The starting design was a 122-residue nanobody lying against the helices of its target, a four-helix bundle protein from Ignavibacteria. Residues are numbered sequentially along each chain, not by an antibody scheme.

Target sequence: MDKQQLLNRTKIFALEIINFVSLLPNNNVGNIISRQILKSGTSIGANYRAACRAKSKDDFRYKIKIVEEEADETLYWLQLIFESKILTDVLVEKLIKEADELTAIFTSISKTSRNS

Starting nanobody: DVQLVESGGGSVQAGGSLRLSCAASGRTSSLLAMAWFRQAPGKEREFVVAIYIEYGITSYADSVKGRFTISVDNAKDTVYLQMNSLKPEDTAVYYCAASLLASLGPKNMEYWGLGTQVTVSS

Predicted complex (target, then binder):
Amino acid sequence: MDKQQLLNRTKIFALEIINFVSLLPNNNVGNIISRQILKSGTSIGANYRAACRAKSKDDFRYKIKIVEEEADETLYWLQLIFESKILTDVLVEKLIKEADELTAIFTSISKTSRNS
Amino acid sequence: DVQLVESGGGSVQAGGSLRLSCAASGRTSSLLAMAWFRQAPGKEREFVVAIYIEYGITSYADSVKGRFTISVDNAKDTVYLQMNSLKPEDTAVYYCAASLLASLGPKNMEYWGLGTQVTVSS
């Protein structure tokens, strides 16, 4: 998977998160989780885009670590939504799988960047 | 529960153009991406292009950038592949594929068409 494909994939994930939060209940729990997951879920692509524009190897490594952390945090929020039964739609399961794959991808990129 | 039917294949001289279509039917509302793959004789199936249907975001293989264009109809159930400046190395069976997932690898494509032959002669 090349850089442009990953930029597109993280943008798609952000768009899917934006659409997804409309399915959460309009109550205290749903509103708080919506804010958290909107922030973390859209930050994955935003920080990866910034990493692709990094001015140095150290800047790149720093930004990729942020991307990895945002992906893992988004995975956590999605798992909470599913396991608490706030929403058990198949869409949540798809998003969990994607967030887990993105976390693994950026963990691998982080490892590679430390070896250069 | 999703069926994909390709059309538009055929024979053309190098430098020519063809337009492929892929019509999706069945439970299409859950599809995230539709893609074209191709397989030349004796080679592995390779990615050509994909579109994320609802968002219009596209990914192209380097070998086809600038020559091929993917688009989708207003109903979001038919994709087109405009192939311009065709080369003999574009000769292959072209397969339409569709996925519920964002990954564009062939292993993640849950639905496949039967393929349409494209032959480019020099």
């Amino acid at each position: 998977m090349d850089k442009q494909q990953l930029l597109n994939r993280t943008k798609i994930f952000a768009l899917e998160i934006i659409n997804f939060v409309s399915l959460l209940p309009n109550n205290n729990v749903g509103n708080i989780i919506s804010r958290q997951i909107l922030k973390s879920g859209t930050s994955i692509g935003a920080n990866y885009r910034a990493a692709c524009r990094a001015k140095s190897k150290d800047d790149f490594r720093y930004k990729i670590k942020i991307v990895e952390e945002e992906a893992d945090e988004t995975l956590y929020w999605l798992q909470l939504i599913f396991e608490s039964k706030i929403l058990t739609d198949v869409l949540v399961e798809k998003l969990i799988k994607e967030a887990d794959e993105l976390t693994a991808i950026f963990t691998s990129i982080s490892k590679t960047s430390r070896n250069s | 529960d999703v069926q994909l039917v390709e059309s538009g294949g055929g024979s053309v001289q190098a430098g020519g153009s063809l337009r492929l279509s892929c019509a999706a039917s069945g439970r299409t509302s859950s599809l995230l991406a539709m893609a074209w793959f191709r397989q030349a004789p004796g080679k592995e199936r390779e990615f050509v292009v994909a579109i994320y249907i609802e968002y219009g975001i596209t990914s192209y293989a380097d070998s086809v950038k600038g020559r091929f264009t993917i688009s989708v109809d207003n109903a979001k159930d038919t994709v087109y592949l405009q192939m311009n400046s065709l080369k003999p190395e574009d000769t292959a069976v072209y397969y339409c594929a569709a996925s519920l997932l964002a990954s564009l690898g062939p292993k993640n494509m849950e639905y496949w068409g039967l393929g349409t032959q494209v032959t480019v002669s020099s």

Most of the contact came from CDR2 and centred on the target's Ile12, which was covered by the binder's Tyr52, Tyr55 and Ile57, along with Leu32 from CDR1. Tyr55 also lay against the target's Leu15 and Glu16 and hydrogen-bonded to Glu16 and Asn19. Ile57 rested on the target's Asn8 and Lys11, and Asn8 formed hydrogen bonds with the binder's Ser59 and the backbone of Thr58. From CDR3, Leu101 reached the target's Lys97.

All structures and effects described here were computed, and none was measured by experiment. Each mutant was built from, and compared with, the best design up to that point, called the reference.

The first mutant carried Leu100Thr in CDR3, and it was predicted to bind the target better. Leucine had only grazed the target's Lys94, and threonine did the same, so the contacts did not explain the gain. A small polar side chain may simply have been more comfortable beside a lysine. This mutant became the reference.

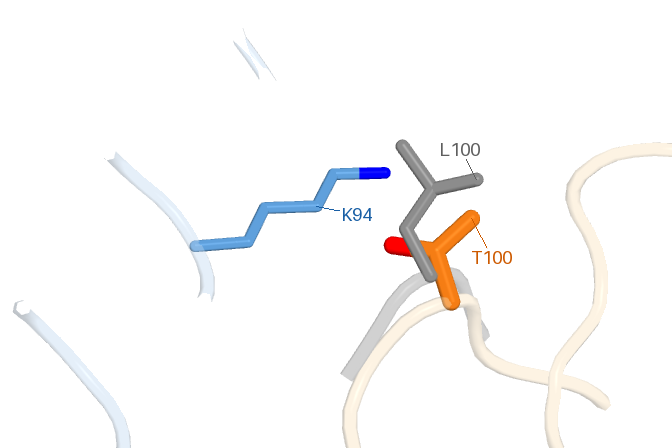
Leu100Thr beside the target's Lys94, with the old side chain in gray, the new one in orange and target residues in blue. The close-ups each come from a single predicted structure, whose polar contacts are dashed; only those that persist from model to model count as bonds in the text.

Once Glu54Lys in CDR2 and Ser99Asn in CDR3 were made together, the modelled interaction was strengthened. Glu54 had made no lasting contact, whereas Lys54 formed a salt bridge with the target's Glu16. Position 99 stayed off the target with either side chain, and the binder's Leu101 regained a contact with Lys97 that had lapsed in the reference. Exchanging an acid for a base near Glu16 was the likeliest source of the gain, although neither replacement was tested alone. Both were carried forward.

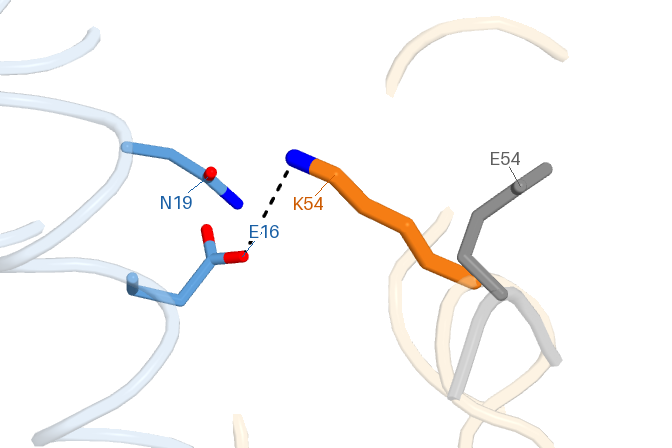
Glu54Lys with the target's Glu16 and Asn19.

Given Ser59Leu in CDR2, the model expected diminished binding. Serine had hydrogen-bonded to the target's Asn8, which a leucine side chain cannot do, and the leucine settled against the target's Gln4 and Gln5. The binder's Ala102 picked up a contact with Ile12, but Asn8 lost both the packing from Ile57 and the backbone hydrogen bond from Thr58. The bulkier residue seemed to have unseated this stretch of the loop, and serine was retained.

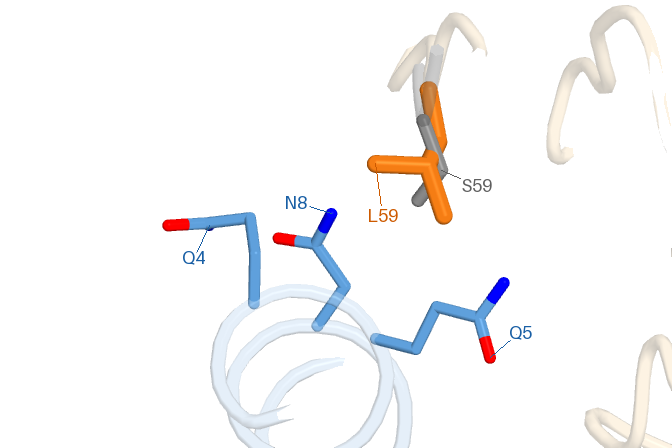
Ser59Leu among the target's Gln4, Gln5 and Asn8.

Leu101Trp in CDR3 was predicted to leave binding about the same. In the reference, leucine lay against the target's Lys94 and Lys97. Tryptophan kept Lys97 but exchanged Lys94 for the target's Glu101, and elsewhere the binder's Asp62 came near the like-charged Asp2 of the target. The long side chains here could apparently support either hydrophobic residue, but the larger ring brought no net benefit, so leucine stayed.

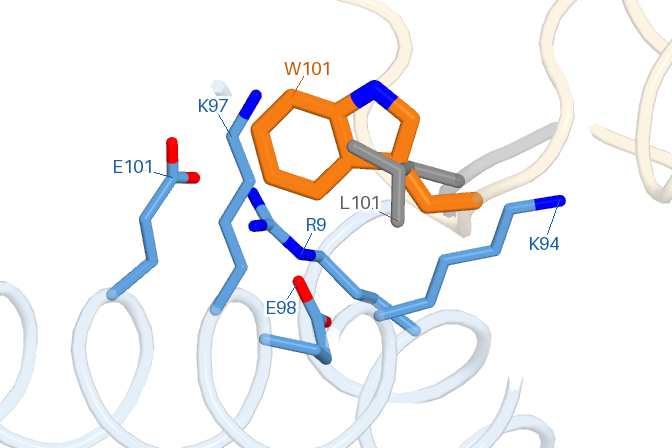
Leu101Trp with nearby target residues, including Lys94, Lys97 and Glu101.

Set against the reference, Ser103Lys in CDR3 gave far weaker predicted binding. Serine had sat in light contact with the target's Arg9 and Glu101, which carry opposite charges. Lysine made a salt bridge with Glu101, but it also pressed its positive charge against Arg9. The binder's Ser59 lost its hydrogen bond to Asn8, and Leu101 came away from Lys94 and Lys97. Repulsion and added bulk probably outweighed the new ion pair, and the replacement was dropped.

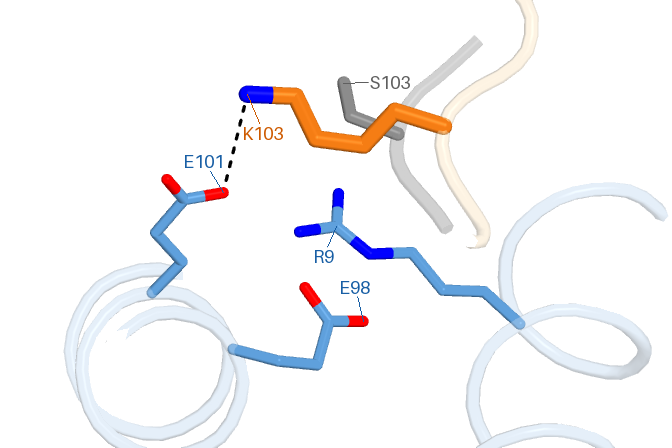
Ser103Lys near the target's Arg9, Glu98 and Glu101.

Combining Leu32Asp in CDR1 with Thr100Trp in CDR3 made the nanobody a far worse binder by prediction. Leu32 had packed against the target's Ile12, and by this stage Thr100 was hydrogen-bonded to Lys94. The mutant could not be placed reliably on the target, so there were no new contacts to read. A carboxylate against Ile12 and a large ring in place of the threonine hydroxyl were both plausible liabilities, but their effects could not be separated. Neither was kept.

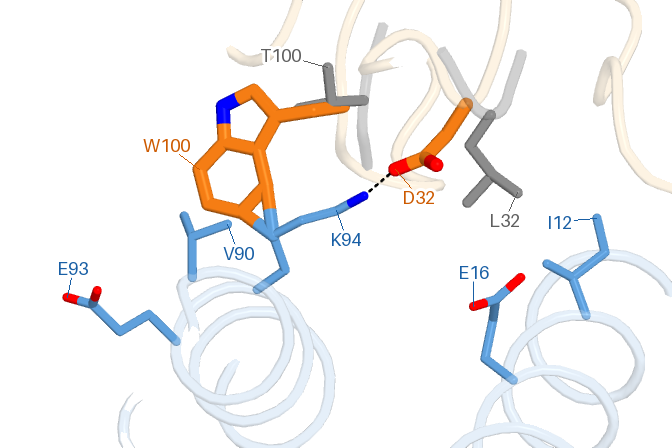
Thr100Trp and Leu32Asp with target residues including Ile12, Glu16 and Lys94.

The mutant carrying Leu32Val in CDR1 and Ile57Thr in CDR2 was predicted to bind far worse, and its position on the target was also uncertain. Both original side chains had touched the target's Ile12, with Ile57 extending over Asn8 and Lys11. Valine is shorter than leucine, and threonine is smaller and more polar than isoleucine, so together they presumably thinned the hydrophobic cover over Ile12. Either could have been responsible, and the reference stood.

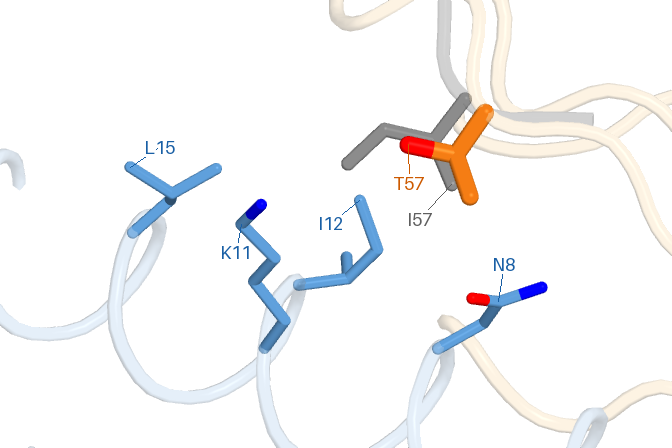
Ile57Thr with the target's Asn8, Lys11, Ile12 and Leu15.

With Tyr55Phe in CDR2, the computed interaction was undermined. The ring still lay on the target's Ile12 and Leu15, but the hydrogen bonds to Glu16 and Asn19 disappeared, as did the packing against Glu16. Since the two residues differ only by a hydroxyl, that group appeared to tie the ring to the polar rim of the hydrophobic patch. Tyrosine was retained.

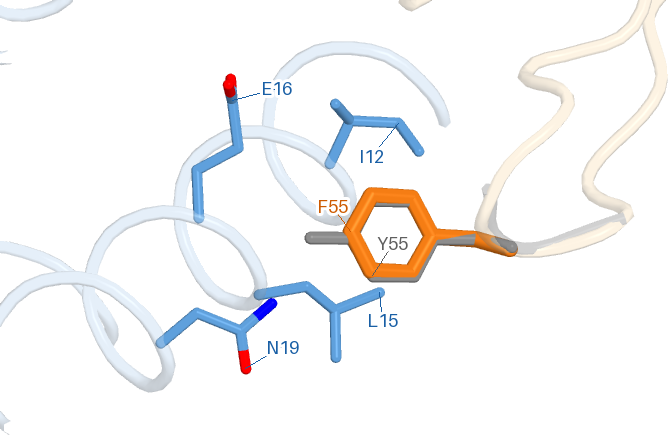
Tyr55Phe with the target's Ile12, Leu15, Glu16 and Asn19.

For Asn108Asp in CDR3, the model expected improved binding. Neither side chain made a persistent contact with the target, so the interface offered no direct explanation. An effect on loop conformation or on longer-range electrostatics was possible but not demonstrated. Asp108 entered the reference.

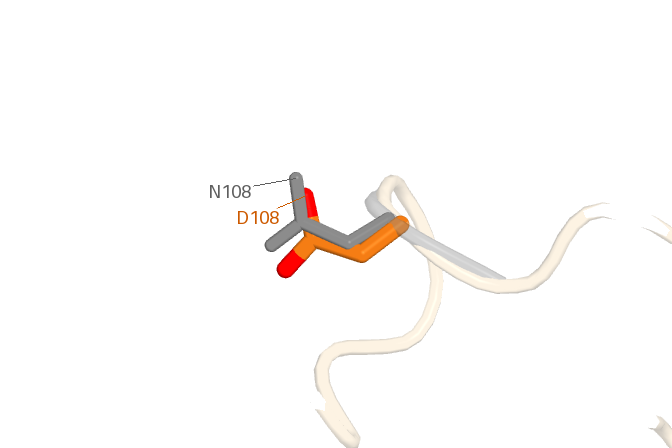
Asn108Asp, with no target residue close enough to be drawn.

Gly105Glu, also in CDR3, was predicted to strengthen binding. Glycine had not engaged the target, and glutamate only brushed its N-terminal Met1. The binder's Asp108 meanwhile came close to the target's Glu101, a like-charge approach that would not ordinarily help. These contacts hardly accounted for the result, though replacing a glycine may have restrained the loop. The replacement was carried forward.

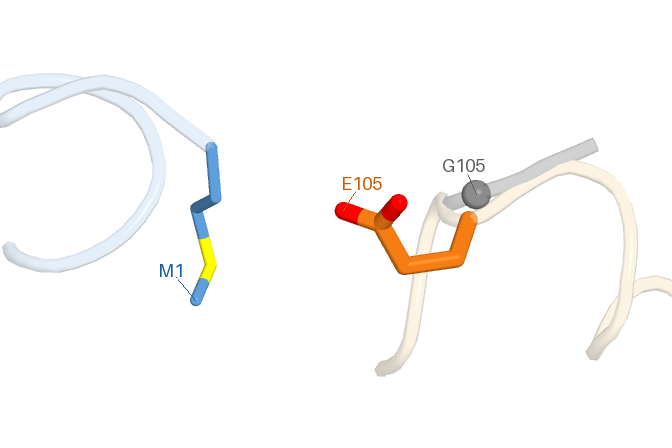
Gly105Glu near the target's Met1.

Relative to that reference, the CDR3 pair Pro106Glu and Glu110Asp was computed to bind far more weakly. Neither position held a stable contact with the target before or after, so the cause was not visible at the interface. Losing the proline's backbone constraint, adding another acid to the loop or shortening residue 110 could each have altered how CDR3 was presented. Both replacements were discarded.

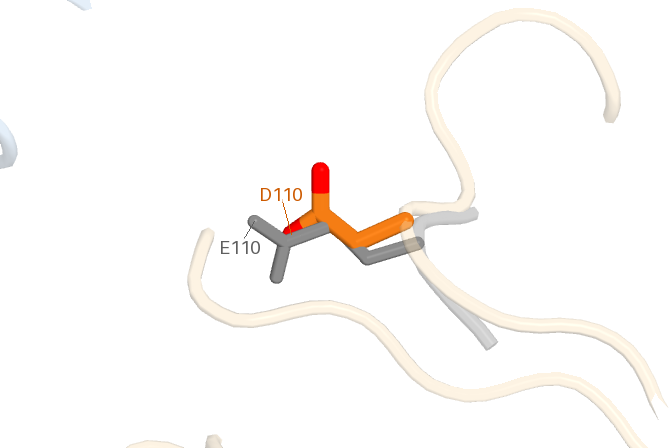
Glu110Asp, with no target residue near enough to be shown.

Ser103Asp in CDR3 made the nanobody a poorer binder in the prediction. Where serine had lightly touched the target's Arg9 and Glu101, aspartate packed against Arg9 and formed a salt bridge with it, but brought its own negative charge close to Glu101. The binder's Asp108 was no longer near that glutamate, yet this relief did not rescue the mutant. The result mirrored the lysine replacement, though less severely: either charge apparently gained one neighbour at the price of repelling the other. The small, neutral serine stayed.

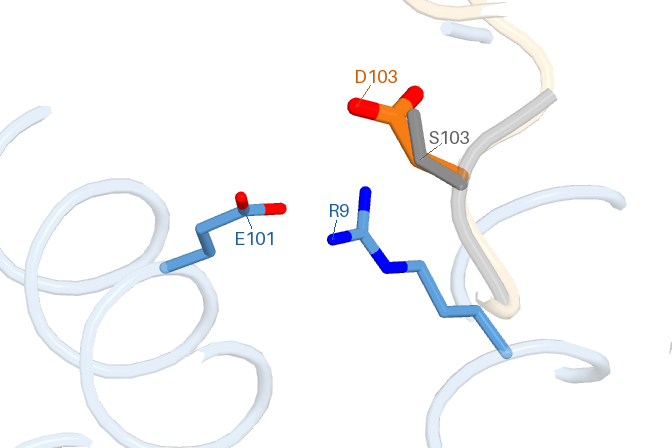
Ser103Asp with the target's Arg9 and Glu101.

Thr100Leu restored the starting residue at this CDR3 position, and the mutant was predicted to bind worse. Threonine's hydrogen bond to the target's Lys94 gave way to a glancing contact from leucine. This agreed with the earlier forward replacement and suggested that the hydroxyl contributed in the current design. Threonine remained in the reference.

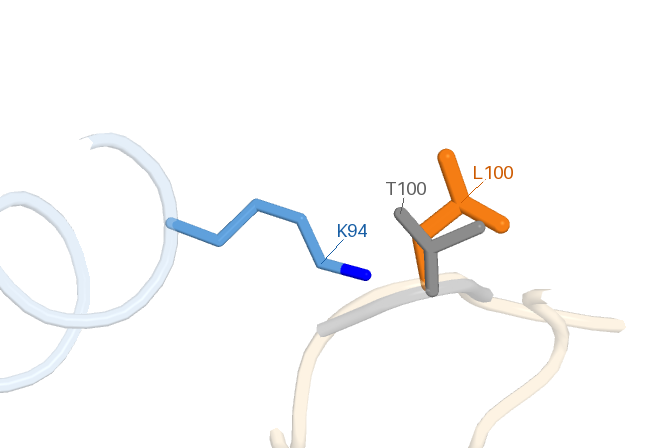
Thr100Leu beside the target's Lys94.

Once Tyr55Leu was made in CDR2, the modelled interaction was severely weakened. Tyrosine had covered the target's Ile12, Leu15 and Glu16 while hydrogen-bonding to Glu16 and Asn19, and with leucine no dependable binding arrangement emerged. Phenylalanine had cost less and had stayed on Ile12 and Leu15, which implied that the broad aromatic ring mattered in addition to the hydroxyl. The replacement was not kept.

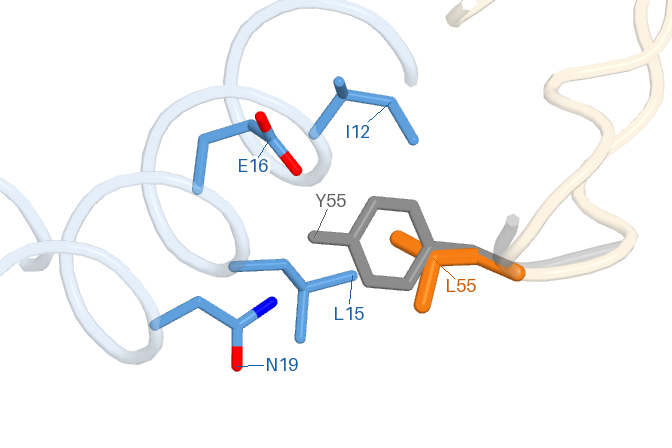
Tyr55Leu, laid onto the earlier design's pose, with the target's Ile12, Leu15, Glu16 and Asn19.

Given Ser30Asp in CDR1, the model expected essentially unaltered binding. Both serine and aspartate merely skimmed the target's Lys94. The charges were complementary, but no salt bridge formed, perhaps because the position was too peripheral. Serine was left in place.

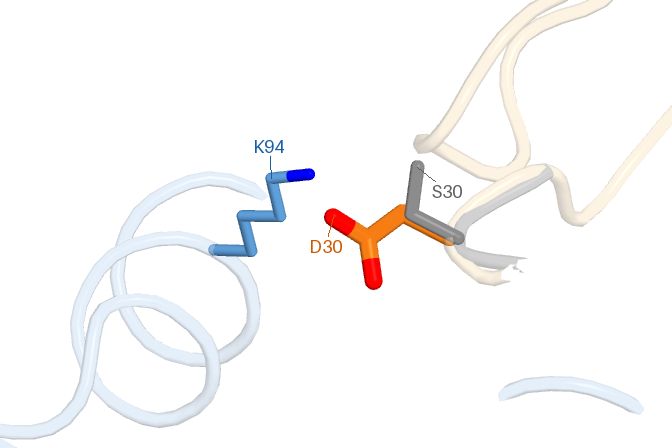
Ser30Asp near the target's Lys94.

Tyr52Leu in CDR2 was predicted to weaken binding greatly. Tyrosine had packed against the target's Ile12, and the leucine mutant could not be positioned with confidence. Hydrophobicity alone was apparently insufficient here, and the ring may have filled space or supported the loop in a way that leucine could not. Tyr52 was retained.

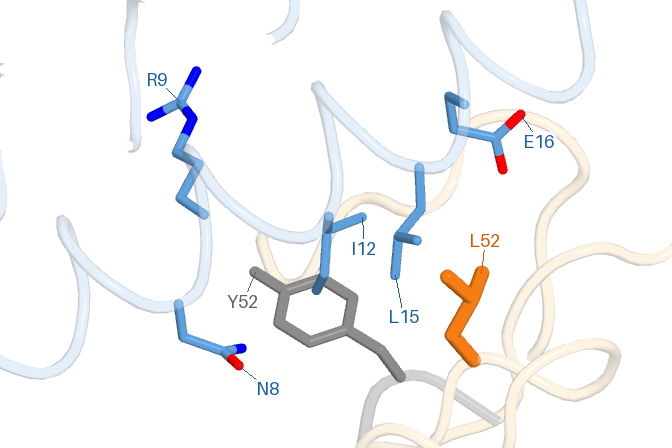
Tyr52Leu with the target's Ile12 and the surrounding Asn8, Arg9, Leu15 and Glu16.

The best design overall was therefore the one reached with Gly105Glu, which also carried Glu54Lys, Ser99Asn, Leu100Thr and Asn108Asp. It was predicted to bind far better than the start, with a confidently modelled interface that kept the original CDR2 contacts and added links to the target's Glu16 and Lys94.

Final nanobody: DVQLVESGGGSVQAGGSLRLSCAASGRTSSLLAMAWFRQAPGKEREFVVAIYIKYGITSYADSVKGRFTISVDNAKDTVYLQMNSLKPEDTAVYYCAANTLASLEPKDMEYWGLGTQVTVSS

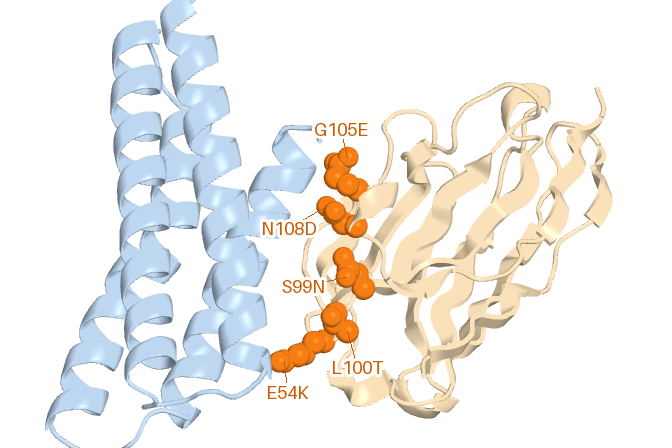
The whole final complex, with the target in pale blue, the binder in pale orange and the side chains that differ from the start as orange spheres.

Taken together, the predictions favored substantial hydrophobic cover over the target's Ile12. That meant tyrosines at binder positions 52 and 55, the latter also reaching Glu16 and Asn19 with its hydroxyl, and Leu32 and Ile57, although those two were only changed in paired replacements. Around this core they favored matched polar partners: a small hydrogen-bonding residue at 59 for Asn8, threonine at 100 for Lys94 and, probably, lysine at 54 for Glu16. Position 101 accepted either leucine or tryptophan against Lys97, and acids at 105 and 108 were preferred for reasons the contacts left unclear. The predictions argued against shrinking the side chains around Ile12, putting hydrophobic bulk at 59, changing Pro106 and Glu110 together, or placing either charge at 103, between the target's Arg9 and Glu101.